# Tuning an antibody Fv against a Hymenobacter DUF4189 protein

A tyrosine on a helix stood out at this site on a DUF4189 domain-containing protein from Hymenobacter, because two heavy-chain loops of the starting antibody converged on it. Next to that helix lay strands bearing more tyrosines. All structures and effects described here were computed by modelling, not measured.

Target sequence: MKAFLFLAAFILFPLAKSNAQTAAYLCSQTGAYGYCYGNSNVNGCAYNMCVKYGGTSPYSVFSTSSKGYGALVVGTGSNGVRVIGASGGYSSGADAVNRAKNECISRGGQNIYVADTWNDQN

Starting Fv: VH: QVQLVQSGAEVKKPGASVKVSCKASGFTLAFSLIHWVRQAPGQRLEWMGWINPYNGETIYDAKFQGRVTITRDTSASTAYMELSSLRSEDTAVYYCAREMPGIAGSGVWGQGTLVTVSS VL: DIVMTQSPDSLAVSLGERATINCKSSQSLYLSNYGQNFLAWYQQKPGQPPKLLIYWASNRFSGVPDRFSGSGSGTDFTLTISSLQAEDVAVYYCKQDTDTSTFGGGTKVEIK

Predicted structure:
């Protein structure tokens, strides 16, 4: 009898994603953040790290395809909400830190501190 | 400065319980895992469990399941580890450690708390 | 339960020479939803808490000298000290963090 199978030929075009070398995610609602560098899925990694530490709705704050020095800076906005600044692909750690600080400040971060630095050469 | 400061050394008799505190300063206790690790004299590091201070979720190593209880008080920025039914082989230095946000590694360690179990 | 096996138990290396420490896990430490190996390396000196050296198998933690490097994937991992210094005398531990955590047995590194 009449079972009509619809063969749905889904042609899935992969989204054209840049091959990010570093990514950072923040959940503004909880203050959790995550970052990853030096692997084939840094966006997924950073998102899932944010979730692991309490992120309910992570969003991308930073991504770069460049290898090099990077930094993550944490601050507090005027309403008490966490703010982060991130950098990557720099030729020096000091420049990476300065850029991450400036990014955090530009997003309204106060009482900032450097949470991590790295050198992504992979 | 980011640090974890633990309660002082304790001497206990077999059968007692011990509760070690681990106070965070310079960071928000939530949004990182707090691990508890011990080391008996001359022995390897031994993982006991972790707590997610955001929601209070815990996982314990099977060896300590039923004897260890890890808790937190977010208002005091403090995590606790309680070990019950103490035996002489529980004599060790007990550490707390913060799993760093955004990495799978413990970058901040408490100074350690010596617990001595003797008659 | 994931078993972590380190080798050797102890290692004597001349100053300036290369030290190599191996760590094997009973299960893969690669978690595909992270794209990472949940393997870390720690250094511990007498009377001190451990210090993080390497996370994600190969990523050097902030402030760790360039002579320390980690490699490997899945079940086989290596810590390398490219040019041993006097201050590197310590016990080194690998640790898995997939869900529970497990330390390896440790490797004592000494000057030959």
């Amino acid at each position: 009898m009449k079972a009509f199978l619809f063969l749905a030929a889904f042609i899935l075009f992969p989204l054209a994603k840049s091959n990010a070398q570093t990514a950072a995610y923040l959940c503004s609602q909880t203050g959790a953040y995550g970052y990853c560098y030096g692997n084939s899925n840094v966006n997924g990694c950073a998102y899932n790290m944010c979730v692991k530490y309490g992120g309910t709705s992570p969003y991308s704050v930073f991504s770069t395809s460049s290898k090099g020095y990077g930094a993550l800076v944490v601050g507090t906005g005027s309403n008490g909400v966490r703010v982060i600044g991130a950098s990557g692909g720099y030729s020096s750690g000091a420049d990476a830190v300065n850029r991450a600080k400036n990014e955090c400040i530009s997003r309204g971060g106060q009482n900032i501190y450097v949470a991590d630095t790295w050198n992504d050469q992979n | 400065q980011v640090q974890l400061v633990q309660s002082g050394a304790e001497v206990k008799k077999p059968g007692a319980s011990v509760k070690v505190s681990c106070k965070a300063s310079g960071f928000t206790l939530a949004f990182s895992l707090i691990h508890w690790v011990r080391q008996a004299p001359g022995q390897r590091l031994e993982w006991m469990g972790w707590i997610n201070p955001y929601n209070g979720e815990t996982i314990y190593d099977a060896k300590f399941q039923g004897r260890v209880t890890i808790t937190r008080d977010t208002s005091a920025s403090t995590a606790y580890m309680e070990l019950s039914s103490l035996r002489s082989e529980d004599t060790a230095v007990y550490y707390c450690a913060r799993e760093m946000p955004g990495i799978a590694g413990s970058g901040v360690w408490g100074q350690g708390t010596l617990v001595t179990v003797s008659s | 339960d994931i078993v972590m096996t380190q080798s050797p138990d102890s290692l004597a290396v001349s100053l300036g020479e290369r030290a190599t420490i191996n760590c094997k896990s009973s299960q893969s430490l690669y978690l595909s939803n992270y794209g990472q190996n949940f393997l870390a390396w720690y250094q511990q000196k007498p009377g001190q808490p451990p210090k993080l050296l390497i996370y994600w198998a190969s990523n050097r933690f902030s402030g760790v000298p360039d002579r320390f490097s980690g490699s490997g994937s899945g079940t086989d991992f290596t810590l390398t000290i490219s040019s041993l210094q006097a201050e590197d005398v310590a016990v080194y531990y690998c640790k898995q963090d997939t869900d529970t955590s497990t330390f390896g047995g440790g490797t004592k590194v000494e000057i030959k």

The prefixes H: and L: mark the antibody's heavy and light chains, and residues without a prefix belong to the target. Numbering is sequential along each chain.

In the starting model, the helix tyrosine, Tyr53, lay against H:Leu33 and hydrogen-bonded to H:Glu99, which also formed a salt bridge with Lys52. CDR-L1 met the same helix at Asn48 and Met49, while H:Pro101 and L:Tyr55 rested on the strand residues Tyr33 and Tyr37, respectively. Each variant was built from the best design so far, called the incumbent, and compared with it.

## 1. H:Ile103 to His

H:Ile103, in CDR-H3, only grazed Asp116 on a target strand. Replacing it with histidine was computed to be favorable, and this variant became the incumbent.

The histidine hydrogen-bonded to Asp116, and elsewhere L:Tyr34 gained packing against Cys45. An imidazole can donate a hydrogen bond to a carboxylate, whereas an isoleucine side chain cannot, which probably accounted for the gain.

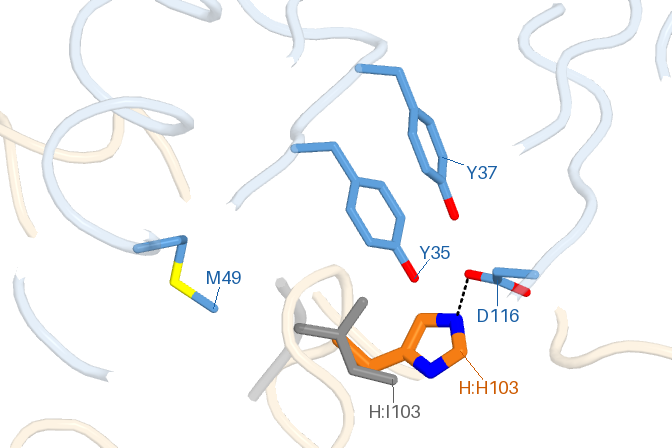
H:Ile103 to His near Tyr35, Tyr37, Met49 and Asp116, with the old side chain in gray, the new one in orange and target residues in blue. Here and below, any dashes link polar atoms that lie close in one sampled model; the text counts only contacts that most of the models share.

## 2. H:His103 to Phe

The histidine bonded to Asp116 was next exchanged for another ring, phenylalanine. The modelled interaction got weaker, so histidine stayed.

Phenylalanine merely brushed Met49 and Asp116, and H:Met100 lost its packing on Asp116. With both isoleucine and phenylalanine trailing histidine, the position appeared to reward hydrogen bonding more than bulk or aromaticity.

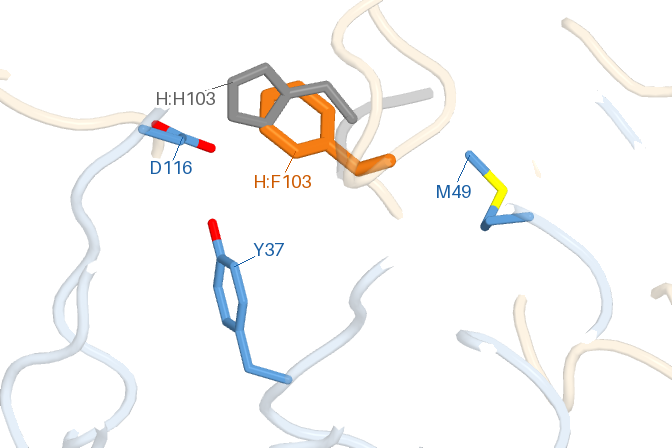
H:His103 to Phe, shown with Tyr37, Met49 and Asp116.

## 3. L:Tyr34 to Arg

L:Tyr34, in CDR-L1, lay against Cys45, Asn48 and Met49 on the helix. The arginine variant underperformed badly in silico and was dropped.

No reliable binding pose emerged, so new contacts could not be read. Plausibly, a flexible, charged side chain was a poor substitute for a flat ring over the nonpolar cysteine and methionine, and nearby Lys52 may have repelled it.

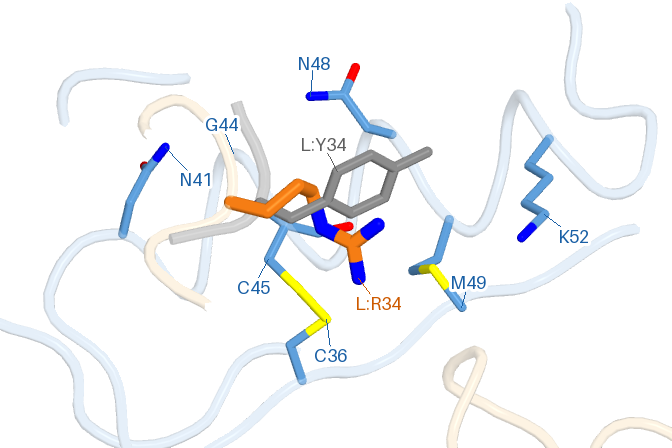
L:Tyr34 to Arg, overlaid on the incumbent's pose beside Cys45, Asn48, Met49 and Lys52.

## 4. L:Asn33 to Asp

The adjacent CDR-L1 residue, L:Asn33, used its backbone to hydrogen-bond to Asn48. Mutation to aspartate was predicted to be harmless but no real help, and the incumbent stood.

Aspartate made the same bond. A main-chain contact can survive a side-chain change, which likely explained why the added charge mattered so little.

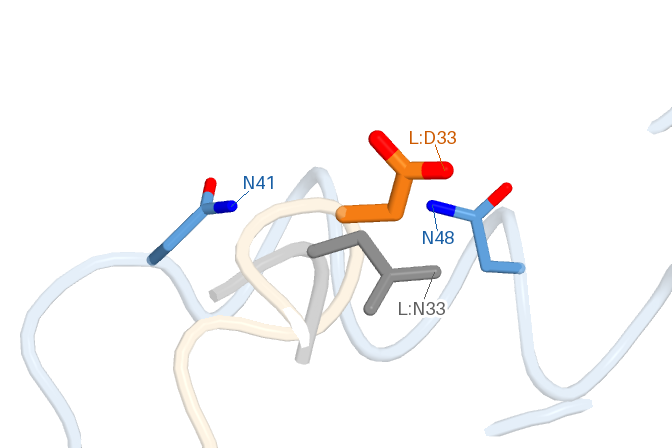
L:Asn33 to Asp, with Asn41 and Asn48.

## 5. H:Gly102 to Asp

H:Gly102, in CDR-H3, made glancing contact with Tyr35, Tyr37 and Met49. Introducing aspartate was computed to be highly unfavorable, and glycine was retained.

The model could not place this variant on the target with confidence. There may have been no room for a side chain, the loop may have needed glycine's flexibility, or the charge may have clashed with nearby Asp116. One substitution could not separate these explanations.

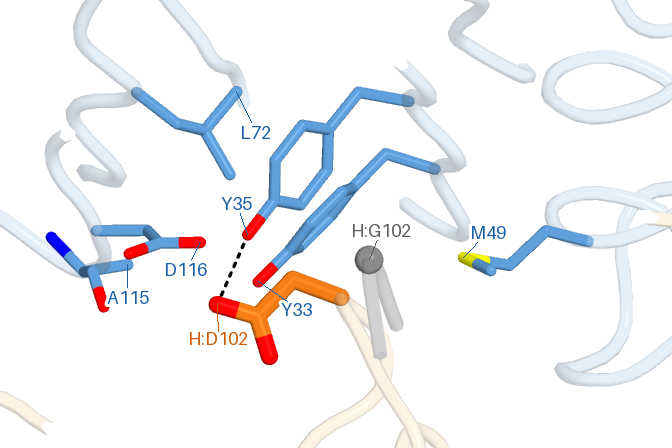
H:Gly102 to Asp among Tyr33, Tyr35, Met49 and Asp116.

## 6. L:Tyr34 to Gln

The tyrosine covering Cys45, Asn48 and Met49 was this time replaced by glutamine, which is polar but uncharged. The modelled interaction became much weaker, and the mutation was discarded.

As with arginine, the pose was too uncertain to interpret. Positive charge therefore could not explain both results, and the shared loss of a broad, largely nonpolar ring seemed the likelier cause.

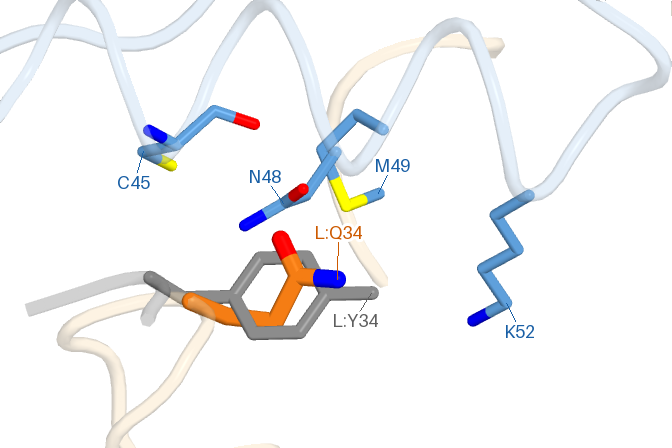
L:Tyr34 to Gln, facing Cys45, Asn48, Met49 and Lys52.

## 7. L:Asn33 to Leu

L:Asn33, with its backbone bond to Asn48, was changed to hydrophobic leucine. In silico this variant ran about level with the incumbent and was not adopted.

The backbone bond persisted, although H:Met100 lost its packing on Asp116. Amide, acidic and aliphatic side chains had now performed alike, suggesting that this position contributed mainly through its main chain.

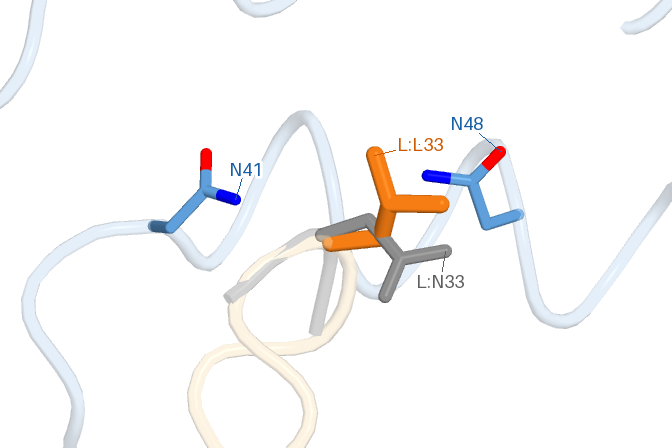
L:Asn33 to Leu, with Asn41 and Asn48.

## 8. H:Asn55 to Asp

H:Asn55, in CDR-H2, had no consistent contact with the target. Its mutation to aspartate was computed to be neutral, leaving the incumbent in place.

Aspartate did not engage the target either, the probable reason for the indifference. Contacts shifted elsewhere: H:Val2 met Tyr113, L:Asn59 bonded to Tyr37, L:Ser62 bonded to Thr117, and H:Met100 left Asp116. Extra contacts in a model thus did not necessarily mean a better design.

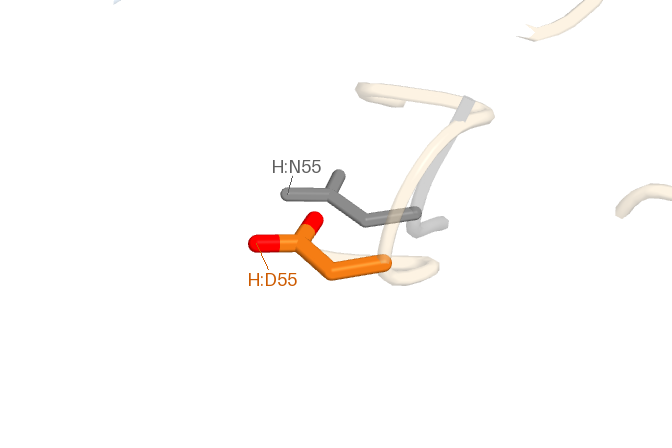
H:Asn55 to Asp, with no target residue near enough to draw.

## 9. L:Asn59 to Arg

In the incumbent, L:Asn59 of CDR-L2 scarcely reached Tyr37 and Asn122. The arginine variant outperformed it in silico and took its place.

Arginine lay against Tyr37 and hydrogen-bonded to both the Tyr37 backbone and Asn39. Its length and multiple donor groups probably let it span a gap that asparagine could not. Other bonds appeared too, including a main-chain pairing of H:Pro101 with Tyr35 and a link from L:Tyr30 to Ser40. These came with lost packing of H:Met100 on Asp116 and of L:Trp56 on Cys36.

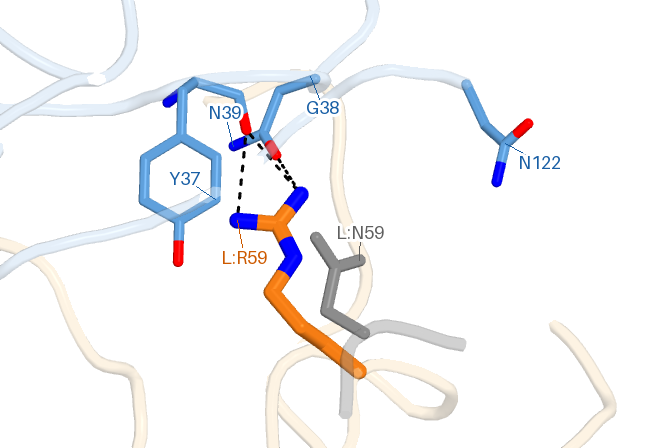
L:Asn59 to Arg, alongside Tyr37, Gly38, Asn39 and Asn122.

## 10. H:Met100 to Arg

H:Met100, in CDR-H3, rested on Ala115 and hydrogen-bonded through its backbone to Tyr53. Arginine here was predicted to be harmful, so methionine was kept.

Arginine preserved the Tyr53 bond and bonded to the backbone of Ala115, and L:Trp56 regained Cys36. However, the packing on Ala115 disappeared, as did the pairing of H:Pro101 with Tyr35. The new polar contact apparently did not repay the loss of nonpolar fit and the disturbance next door.

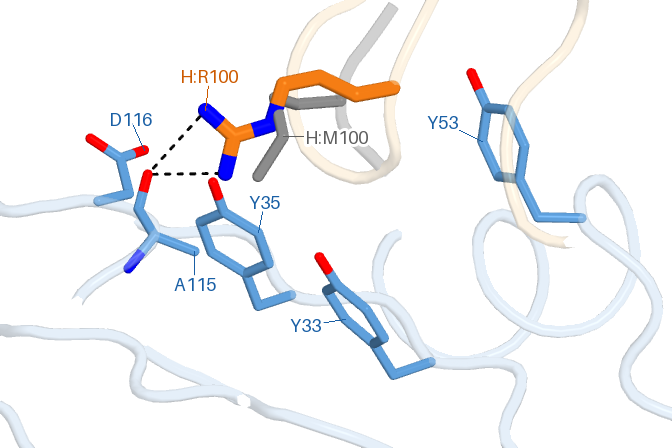
H:Met100 to Arg, surrounded by Tyr33, Tyr35, Tyr53, Ala115 and Asp116.

## 11. H:Tyr54 to Leu

H:Tyr54, in CDR-H2, leaned on the loop residue Thr30 and hydrogen-bonded to its backbone. With leucine in its place, the modelled interaction got stronger, and the mutation was carried forward.

Leucine gave up the hydrogen bond but nestled against both Thr30 and Ala32. A compact, branched side chain may have fitted these small residues better, while an exposed hydrogen bond, competing with water, may have been worth little.

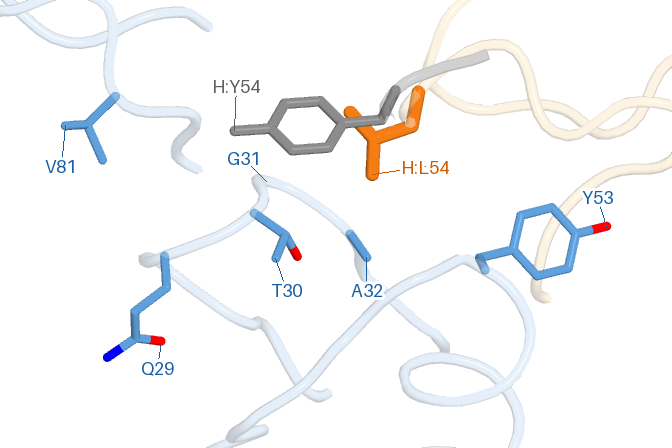
H:Tyr54 to Leu, near Thr30, Gly31, Ala32 and Tyr53.

## 12. L:Tyr34 to Met

By now L:Tyr34 covered Cys45, Asn48 and Met49, bonded to the Asn48 backbone, and used its own backbone to bond to Asn39. Substituting methionine was computed to be unfavorable, and tyrosine remained.

Methionine kept the packing and the Asn39 bond but lost the bond to Asn48. Other contacts rearranged, with H:Phe31 moving from Val74 to Gly31 and L:Ser32 releasing Asn41. The penalty was milder than for arginine or glutamine, albeit against a later incumbent. This suggested that nonpolar coverage sustained the pose and that tyrosine's ring and hydroxyl added to it.

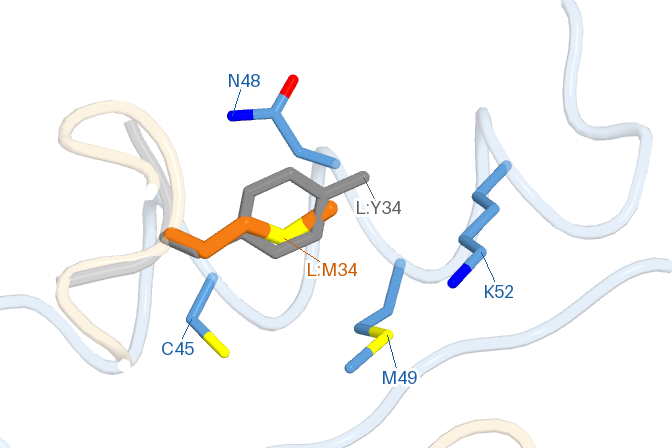
L:Tyr34 to Met, facing Cys45, Asn48, Met49 and Lys52.

## 13. L:Tyr55 to Arg

L:Tyr55, a framework residue just before CDR-L2, hydrogen-bonded to Tyr37. Changing it to arginine was predicted to be helpful, making this variant the incumbent.

Arginine also bonded to Tyr37, so the local contact did not explain the gain. The benefit may have been indirect: H:Met100 settled against Tyr35, H:His103 bonded to that same tyrosine, and L:Gly35 paired with the Ser40 backbone. Meanwhile H:Glu99 lost its packing and side-chain bond with Tyr53.

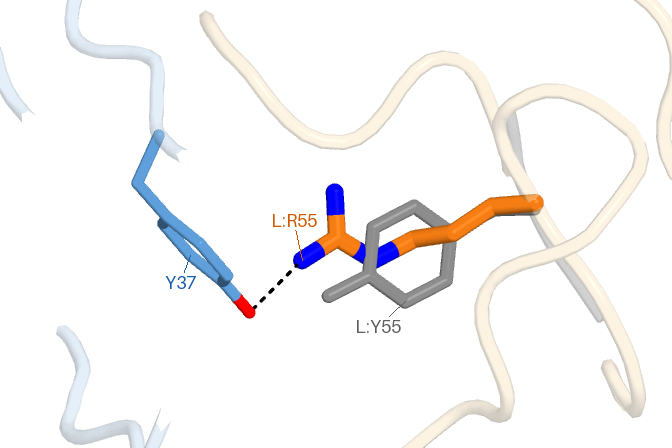
L:Tyr55 to Arg, beside Tyr37.

## 14. H:Asn52 to Thr

H:Asn52, in CDR-H2, lay against Tyr53 and hydrogen-bonded to its backbone. Threonine left the modelled interaction essentially unchanged and was not taken up.

It still touched Tyr53 but bonded to the Lys52 backbone instead. H:Leu33, H:Leu54 and H:Glu99 gained contacts around the end of the helix, while H:Met100 and H:His103 let go of Tyr35 and H:Thr28 lost its bond to Tyr113. The gains and losses seemed to cancel.

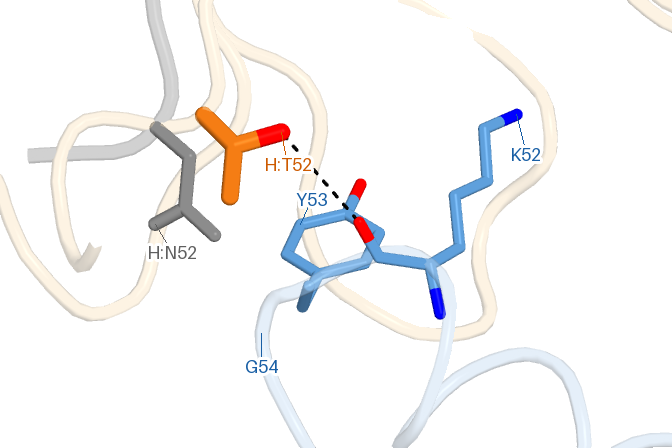
H:Asn52 to Thr, with Lys52, Tyr53 and Gly54.

## The resulting design

The best design overall was variant 13, which combined H:Ile103 to His, L:Asn59 to Arg, H:Tyr54 to Leu and L:Tyr55 to Arg. It far outperformed the starting Fv in silico, and its interface was predicted with confidence.

Final Fv: VH: QVQLVQSGAEVKKPGASVKVSCKASGFTLAFSLIHWVRQAPGQRLEWMGWINPLNGETIYDAKFQGRVTITRDTSASTAYMELSSLRSEDTAVYYCAREMPGHAGSGVWGQGTLVTVSS VL: DIVMTQSPDSLAVSLGERATINCKSSQSLYLSNYGQNFLAWYQQKPGQPPKLLIRWASRRFSGVPDRFSGSGSGTDFTLTISSLQAEDVAVYYCKQDTDTSTFGGGTKVEIK

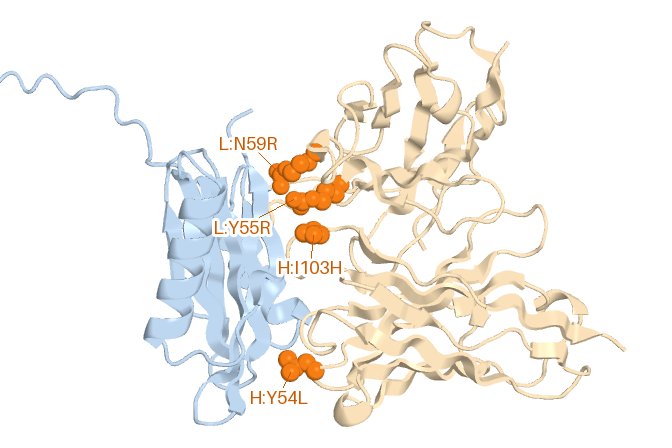
The whole final complex, with the target in pale blue, the antibody in pale orange and side chains that differ from the start as orange spheres.

## What this target wants from a binder

The predictions favored nonpolar cover for the helix at Cys45 and Met49, best supplied by L:Tyr34 among the residues tried, with L:Phe38 and L:Trp56 alongside. Along the strands, they favored glycine at H:102, methionine at H:100 against Tyr35 and Ala115, and a hydrogen-bonding histidine at H:103 for Asp116 and Tyr35. Arginines at L:55 and L:59 suited the region around Tyr37, and leucine at H:54 suited Thr30 and Ala32.

H:Phe31, against Tyr33, Val74, Arg82 and Tyr113, and H:Pro101, among Tyr33, Tyr35 and Tyr53, also carried the modelled interface, although neither was varied. L:33, H:52 and H:55 tolerated the substitutions tried without benefiting from them.

The predictions argued most strongly against arginine or glutamine at L:34 and aspartate at H:102. They also disfavored methionine at L:34, arginine at H:100 and purely hydrophobic side chains at H:103.